# Designing a minibinder for molybdopterin-guanine dinucleotide biosynthesis protein B

The target is molybdopterin-guanine dinucleotide biosynthesis protein B from Thermosyntropha, or possibly one domain of it.

Target sequence: MKPVVSFVGWHNAGKTTLLTRVARVLQEKGIEVAVIKHAHHGIDIDTANDSGNIFASGVPLVVAACADTEIVYRRYSTPRSLNQIVAEVAPYADLVITEGYKKAGYPSIEVMRQDISCEYLDVPYLIARVADFQADDKGGKIKVFSFEQVEDLALYLMEYFKL

Starting binder sequence: MSEKDLTVQEQLKRASDFLDKFHAEAKASGNPKVIAVMKQLNKEYQEILDAEELPPGEGKEYSAEELYQILEKLIAEFKAAQ

Backbone model:
């Protein structure tokens, strides 16, 4: 089973920024990462470029490729489940990270900022918190990190998933 | 095209953009009443996002009209708090 971890938290709690920093550290350490982000308000397609314009015209699969980079635009007739998307990206990664999807049941990191909310989400499989205040550690059962402890969090994930 | 004619996804984006802006303004104000209103607005928006993350049929599904009305209410509440 491919390791999957979810970064969850209230809107504007800093999930994307934190996730990006952690992914960069993991990749610097030789861990290949794939990221799945839930786009609640859809995905903006830049129609100023040719590939985006082709996709926006209704073509359901567009591949823009150069020597070392590929962008795939894909439209499905029915929504894909998170598990289906995980299965598709898993062969290309040592760790799959999701942003959002707190009810999917993957091991989760709850990201919290005091000025957004101090209320804990109902997270089925909580393994850590990242907070800018003294967040509850569930009696020592989970680790709590500050937003500055990016490398510590990356190392924790490596240990947790035996990467 | 008027804001009331936006799709569900466009209304969610409009809401996200407003809350991001309002959060920055509320934080910069230092006003506890404005900050408290902003936190309540974030909570209401998060309930919509939580419902949207559920599989079809497992939670409340919001129409574009409902989201428009919710967002207009949120904007009015924030303006009143300033």

Every structure and binding outcome here is a computed prediction, and none has been measured.

1. What is the predicted effect of K43→I, E52→Y and E53→D, all in the binder's second helix? Binding suffers. The replacements remove two charges and shorten an acidic side chain. Neither the starting binder nor the variant settles into a reliable position on the target, so contacts cannot explain the difference. The starting binder remains the parent sequence.

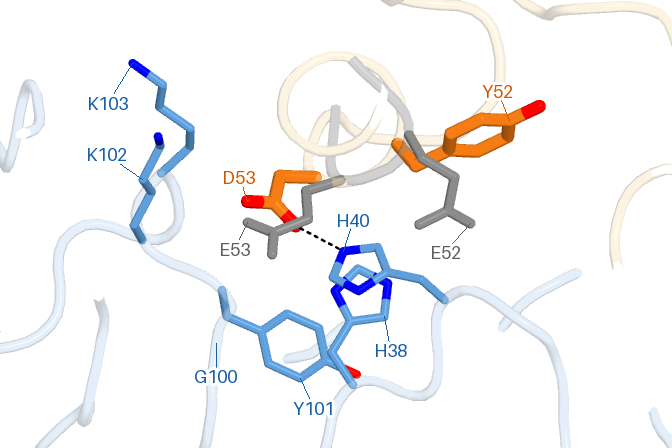
E53→D and E52→Y near target H38, H40 and G100 to K103, with old side chains gray, new ones orange and target residues blue. Dashes in these pictures mark polar contacts in a single prediction; the text follows the consensus of the predictions, so the two can differ.

2. Suppose H23→Q in the first helix and N42→Q in the second were present. Would the binder be predicted to bind more poorly? No, better, and it now takes up a defined position. Binder Q23 hydrogen-bonds to the backbone of target D115, while Q42 lies against target W10 and I116 and hydrogen-bonds to the H11 backbone. Glutamine's flexible amide plausibly suits these loop backbones, though neither replacement can be credited alone. This variant becomes the parent sequence.

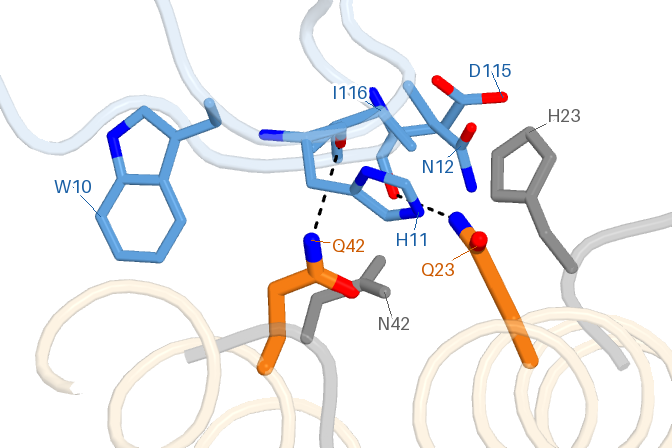
H23→Q and N42→Q with target W10, H11, N12, D115 and I116.

3. How do E52→V and E53→P, in the second helix, alter the modelled interaction? It is diminished. In the parent sequence, binder E52 hydrogen-bonds to target H38 and H40, and E53 to H40 and the backbone of Y101 and K102. Neither new side chain can make such bonds, and proline may also distort the helix. The variant has no dependable placement and is dropped.

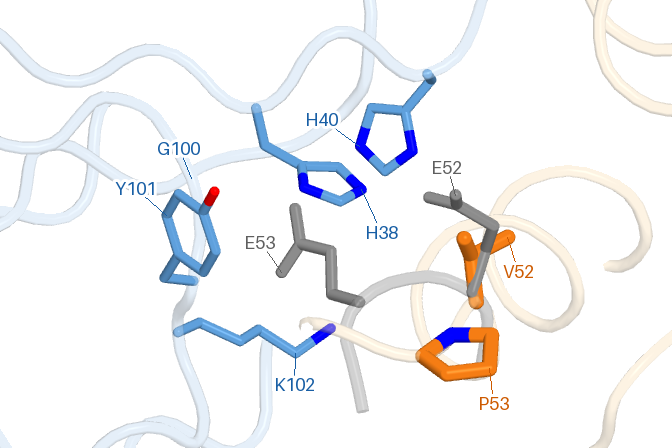
E53→P and E52→V laid onto the parent's pose, near target H38, H40, Y101 and K102.

4. Do L49→S and E53→H, both in the second helix, weaken predicted binding? Yes, they do. Binder L49 rests against target H11 and H40, and serine offers less surface. Histidine lacks the carboxylate with which E53 accepts hydrogen bonds from the target's backbone. Either loss could explain why the binding position becomes uncertain. The parent sequence stays.

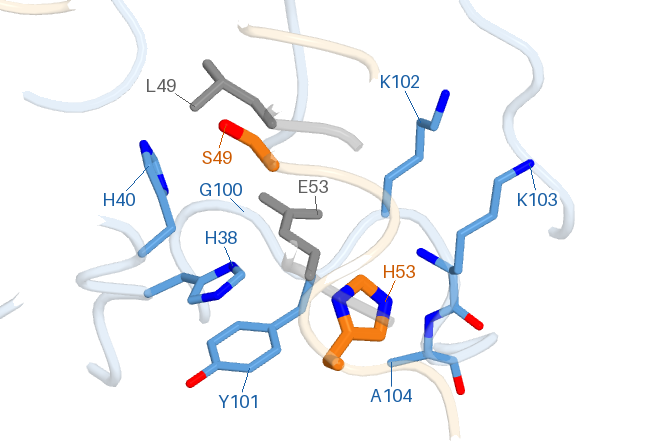
E53→H and L49→S near target H38, H40 and G100 to A104.

5. With L12→Y in the first helix and Y45→K and D50→F in the second, is modelled binding tightened or loosened? Greatly loosened, by the look of it. Binder L12 only grazes target H40 and H41, but Y45 touches H11 and hydrogen-bonds to H41, and D50 forms a salt bridge with K102. Removing that acid while adding a lysine probably suits this basic surface poorly. No clear arrangement survives, and the variant is discarded.

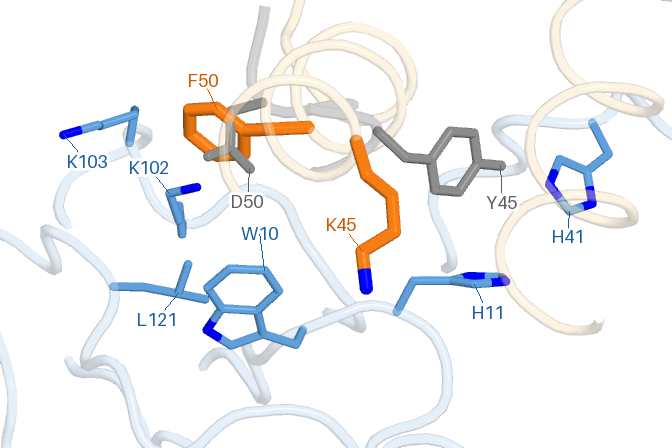
D50→F and Y45→K laid onto the parent's pose, near target H11, H41, K102 and K103.

6. Is the binder predicted to be worse than the parent sequence after Q42→N, Q46→N and D50→A in the second helix? Yes, it binds worse in the model, which cannot place it reliably. Both binder glutamines lie against target W10 and bond to the H11 backbone, and Q46 also reaches L121. Asparagine has less reach, and alanine cannot keep D50's salt bridge to target K102. The causes cannot be separated, and none of the replacements is kept.

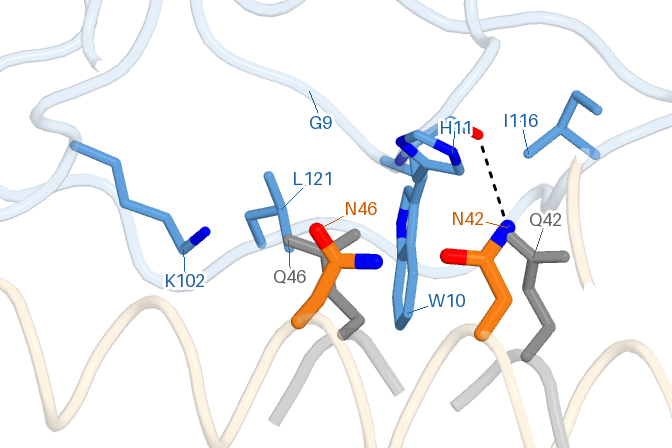
Q46→N and Q42→N near target W10, H11, I116 and L121.

7. What do A15→Q and Q23→F in the first helix, with Q42→N in the second, do to predicted binding? It is essentially unaltered. Binder position 15 makes no lasting contact either way. F23 exchanges the hydrogen bond to target D115 for contact with I116. N42 loses contact with target W10 and I116 but keeps the H11 backbone bond, and binder D20 gains a bond to H11. These trades may cancel, and they hint that position 46 or 50 mattered more in the previous variant. The parent sequence stands.

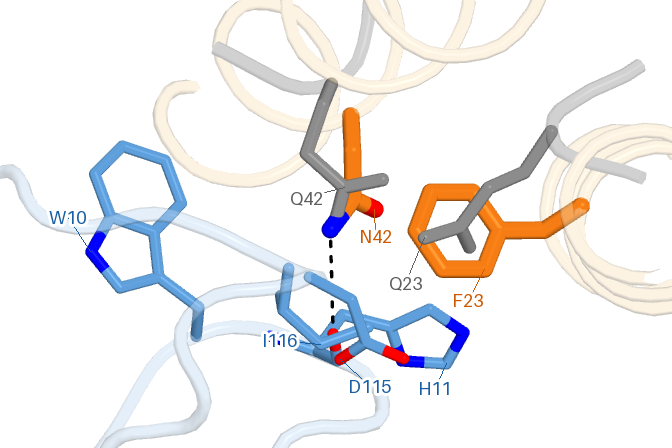
Q42→N and Q23→F with target W10, H11, D115 and I116.

8. Suppose the binder carried K13→R in the first helix and L49→D in the second. Would it be a poorer binder in the model? No, a better one. Binder K13 simply touches target H41, whereas R13 also hydrogen-bonds to it and forms a salt bridge with D44. D49 gives up leucine's contact with target H11 but adds a hydrogen bond to H40. Elsewhere, binder L12, L19 and D20 engage target H41 or H11, while Q42, Y45 and Q46 lose hydrogen bonds to those histidines. The new polar pairings may outweigh these losses. Both replacements enter the parent sequence.

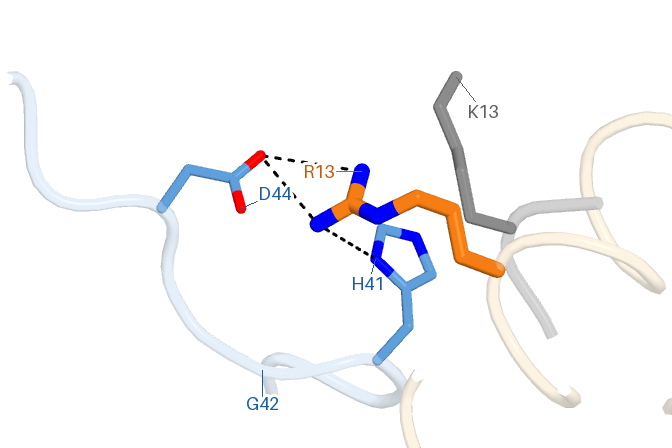
K13→R with target H41, G42 and D44.

9. How do Q23→Y in the first helix and Q42→F in the second change the computed interaction? It is diminished. Binder Q23 by now hydrogen-bonds to target N12 and the H11 backbone, and Q42 to the I116 backbone. The rings lose these bonds, with Y23 lying against target D115 and I116, and F42 against H11 and I116 but no longer W10. The new contacts, including binder K43 against target E119, apparently fail to compensate. The variant is set aside.

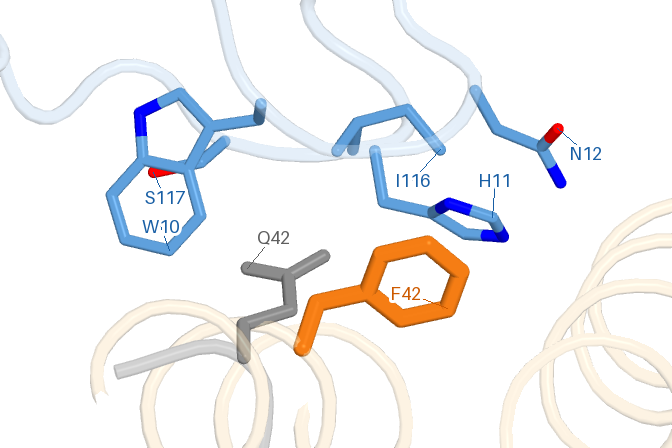
Q42→F with target W10, H11, N12, I116 and S117.

10. Do L19→A in the first helix and E53→K in the second weaken binding in the model? Yes, severely, leaving no trustworthy placement. Alanine trims the side chain that covers target H11. Lysine reverses the charge at binder position 53 and cannot accept hydrogen bonds from the backbone of target Y101 and K102, which seems the likelier cause. The parent sequence is unchanged.

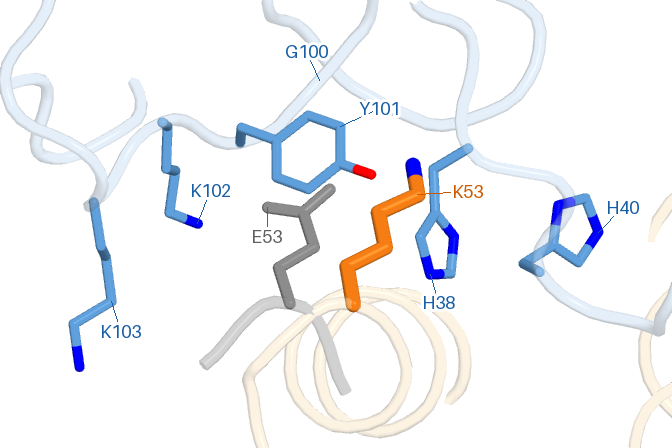
E53→K near target H38, H40 and G100 to K103.

11. With Q23→Y in the first helix and M38→I in the second, is predicted binding tighter or looser? Seemingly neither. Binder Y23 trades glutamine's bonds to target H11 and N12 for one to the I116 backbone, and I38 loses methionine's faint contact with I116. Binder S16, Y45 and Q46 gain hydrogen bonds, while L12 and L19 lose contact and K27 loses its salt bridge to target D115. Since Y23 is tolerated here, Q42→F is the likelier liability in variant 9. Neither replacement is carried forward.

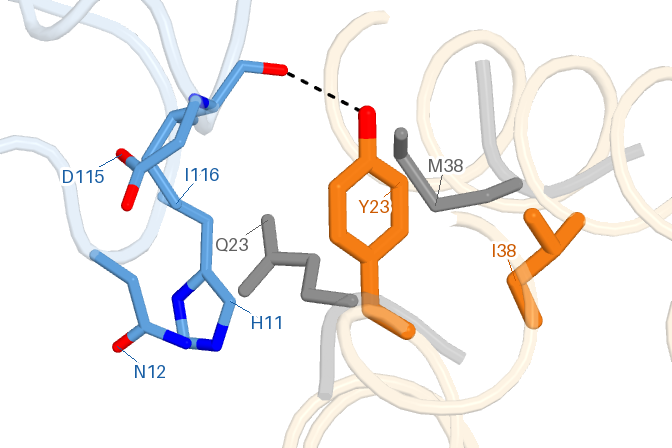
Q23→Y and M38→I with target H11, N12, D115 and I116.

12. After D20→R in the first helix and Q46→G and E53→R in the second, is the binder expected to bind worse than the parent sequence? Yes, far worse, and its position is unresolved. Binder D20 hydrogen-bonds to target H11 and N12, Q46 covers W10 and L121, and E53 holds the Y101 and K102 backbone. Reversing both charges and removing a side chain plausibly disrupts all these sites. The variant is dropped.

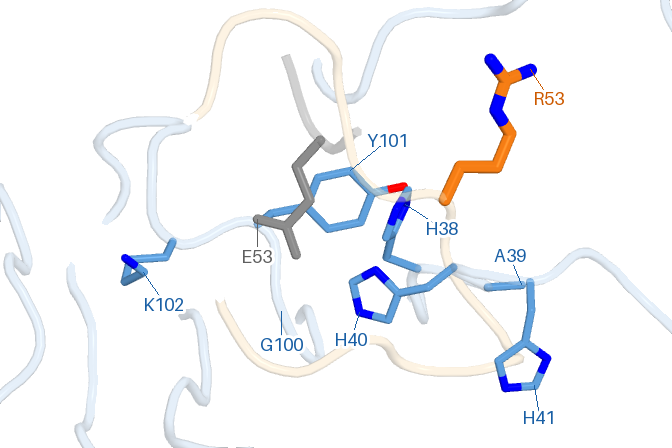
E53→R laid onto the parent's pose, near target H38 to H41 and G100 to K102.

13. What effect are Q9→Y in the first helix and Q46→M and E53→V in the second predicted to have? Binding suffers badly. Binder Q9 touches target H41, and Q46 touches W10 and L121, contacts that tyrosine and methionine might preserve. Valine cannot reproduce E53's hydrogen bonds, making it the main suspect, although the variant's placement is too uncertain to confirm this. The parent sequence stays.

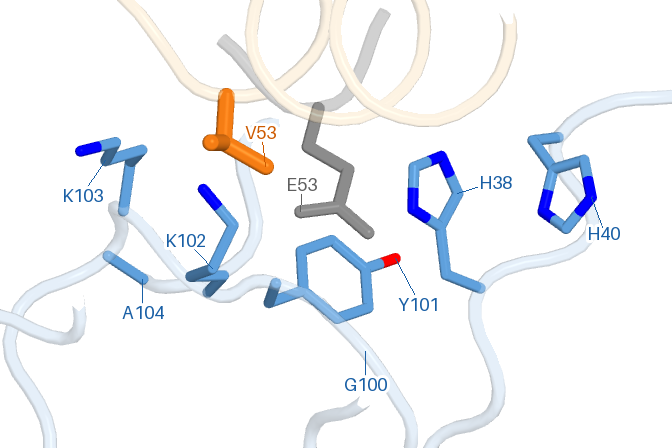
E53→V near target H38, H40 and G100 to A104.

14. Suppose R13→S and Q23→M were present in the first helix. Would predicted binding be poorer? No, about as good as before. Binder S13 still hydrogen-bonds to target H41 but loses the D44 salt bridge, and M23 makes no lasting contact. Binder L12 and L19 lose contact, K27 swaps its salt bridge to target D115 for a backbone bond, and Y45 and Q46 regain hydrogen bonds. Neither R13 nor Q23 therefore looks indispensable, but the parent sequence keeps both.

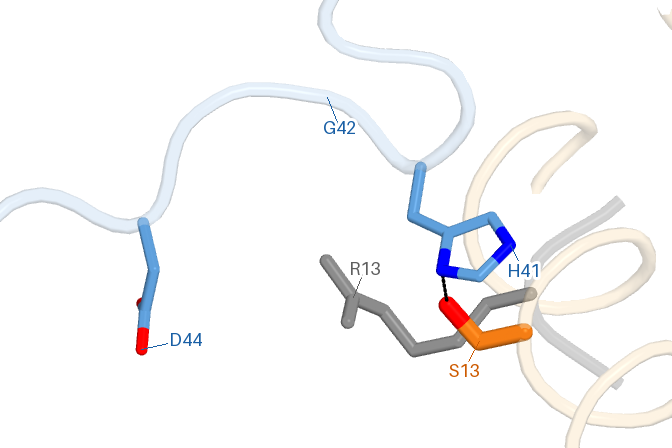
R13→S with target H41, G42 and D44.

15. How do D49→K and E53→T, in the second helix, alter the modelled interaction? It is greatly diminished. Binder K49 still touches target H40 but loses the hydrogen bond and brings its positive charge near target K15. T53 touches target H38 and Y101 but no longer bonds to the Y101 and K102 backbone, probably because it is too short. Binder Q23 loses its contacts too. Repulsion and lost hydrogen bonds may both contribute, and the variant is discarded.

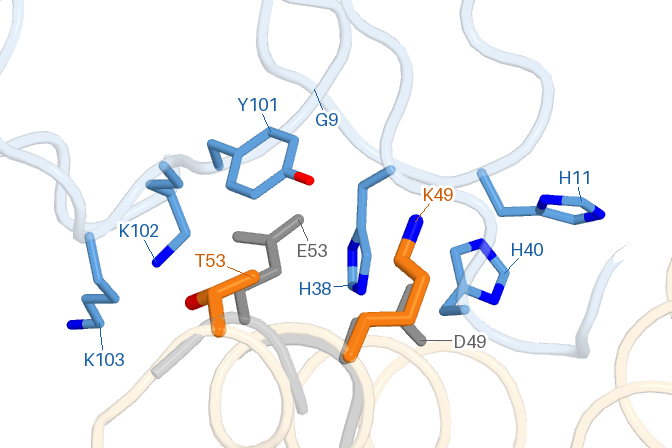
E53→T and D49→K with target H38, H40, Y101 and K102.

16. Do A15→G and K27→I in the first helix, with L74→F in the third, weaken predicted binding? No, they strengthen it greatly. Binder I27 still touches target D115, without lysine's salt bridge, and positions 15 and 74 make no lasting target contact before or after. Binder Q23 and Y45 lose contact with target I116 and H11, respectively. The contacts do not explain the gain, which might come from the way the binder's own helices fit together. All three replacements are kept.

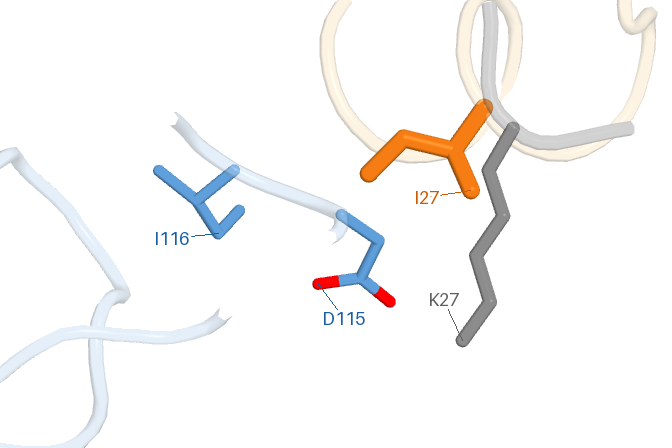
K27→I with target D115 and I116.

Variant 16 is the best design overall, with a confidently modelled interface and far better predicted binding than the start. It carries K13→R, A15→G, H23→Q, K27→I, N42→Q, L49→D and L74→F.

Final binder sequence: MSEKDLTVQEQLRRGSDFLDKFQAEAIASGNPKVIAVMKQLQKEYQEIDDAEELPPGEGKEYSAEELYQILEKFIAEFKAAQ

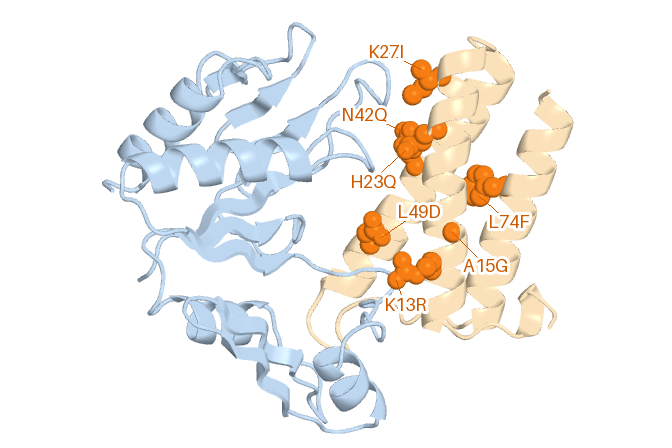
The final complex, with the target pale blue, the binder pale orange and side chains that differ from the start as orange spheres.

The predictions favor two helices that present acids and amides to the target's loops. The clearest preference is for glutamate at binder position 53, among target H38, H40, Y101 and K102. Every variant replacing it fares worse, though always alongside other replacements. Nearby, the favored design has binder D49 against target H40, D50 paired with K102, and E52 beside H38 and H40. Binder Q42 and Q46 cover target W10, K43 pairs with E119, and D20 hydrogen-bonds to H11 and N12. Binder position 13 suits a hydrogen-bond partner for target H41, while position 23 tolerates amide, aromatic and methionine side chains. G15, I27 and F74 are favored as a set, for reasons that remain unclear. The predictions argue against positive charge at binder positions 20, 49 and 53, against removing the acid at 50, and probably against a bulky ring at 42.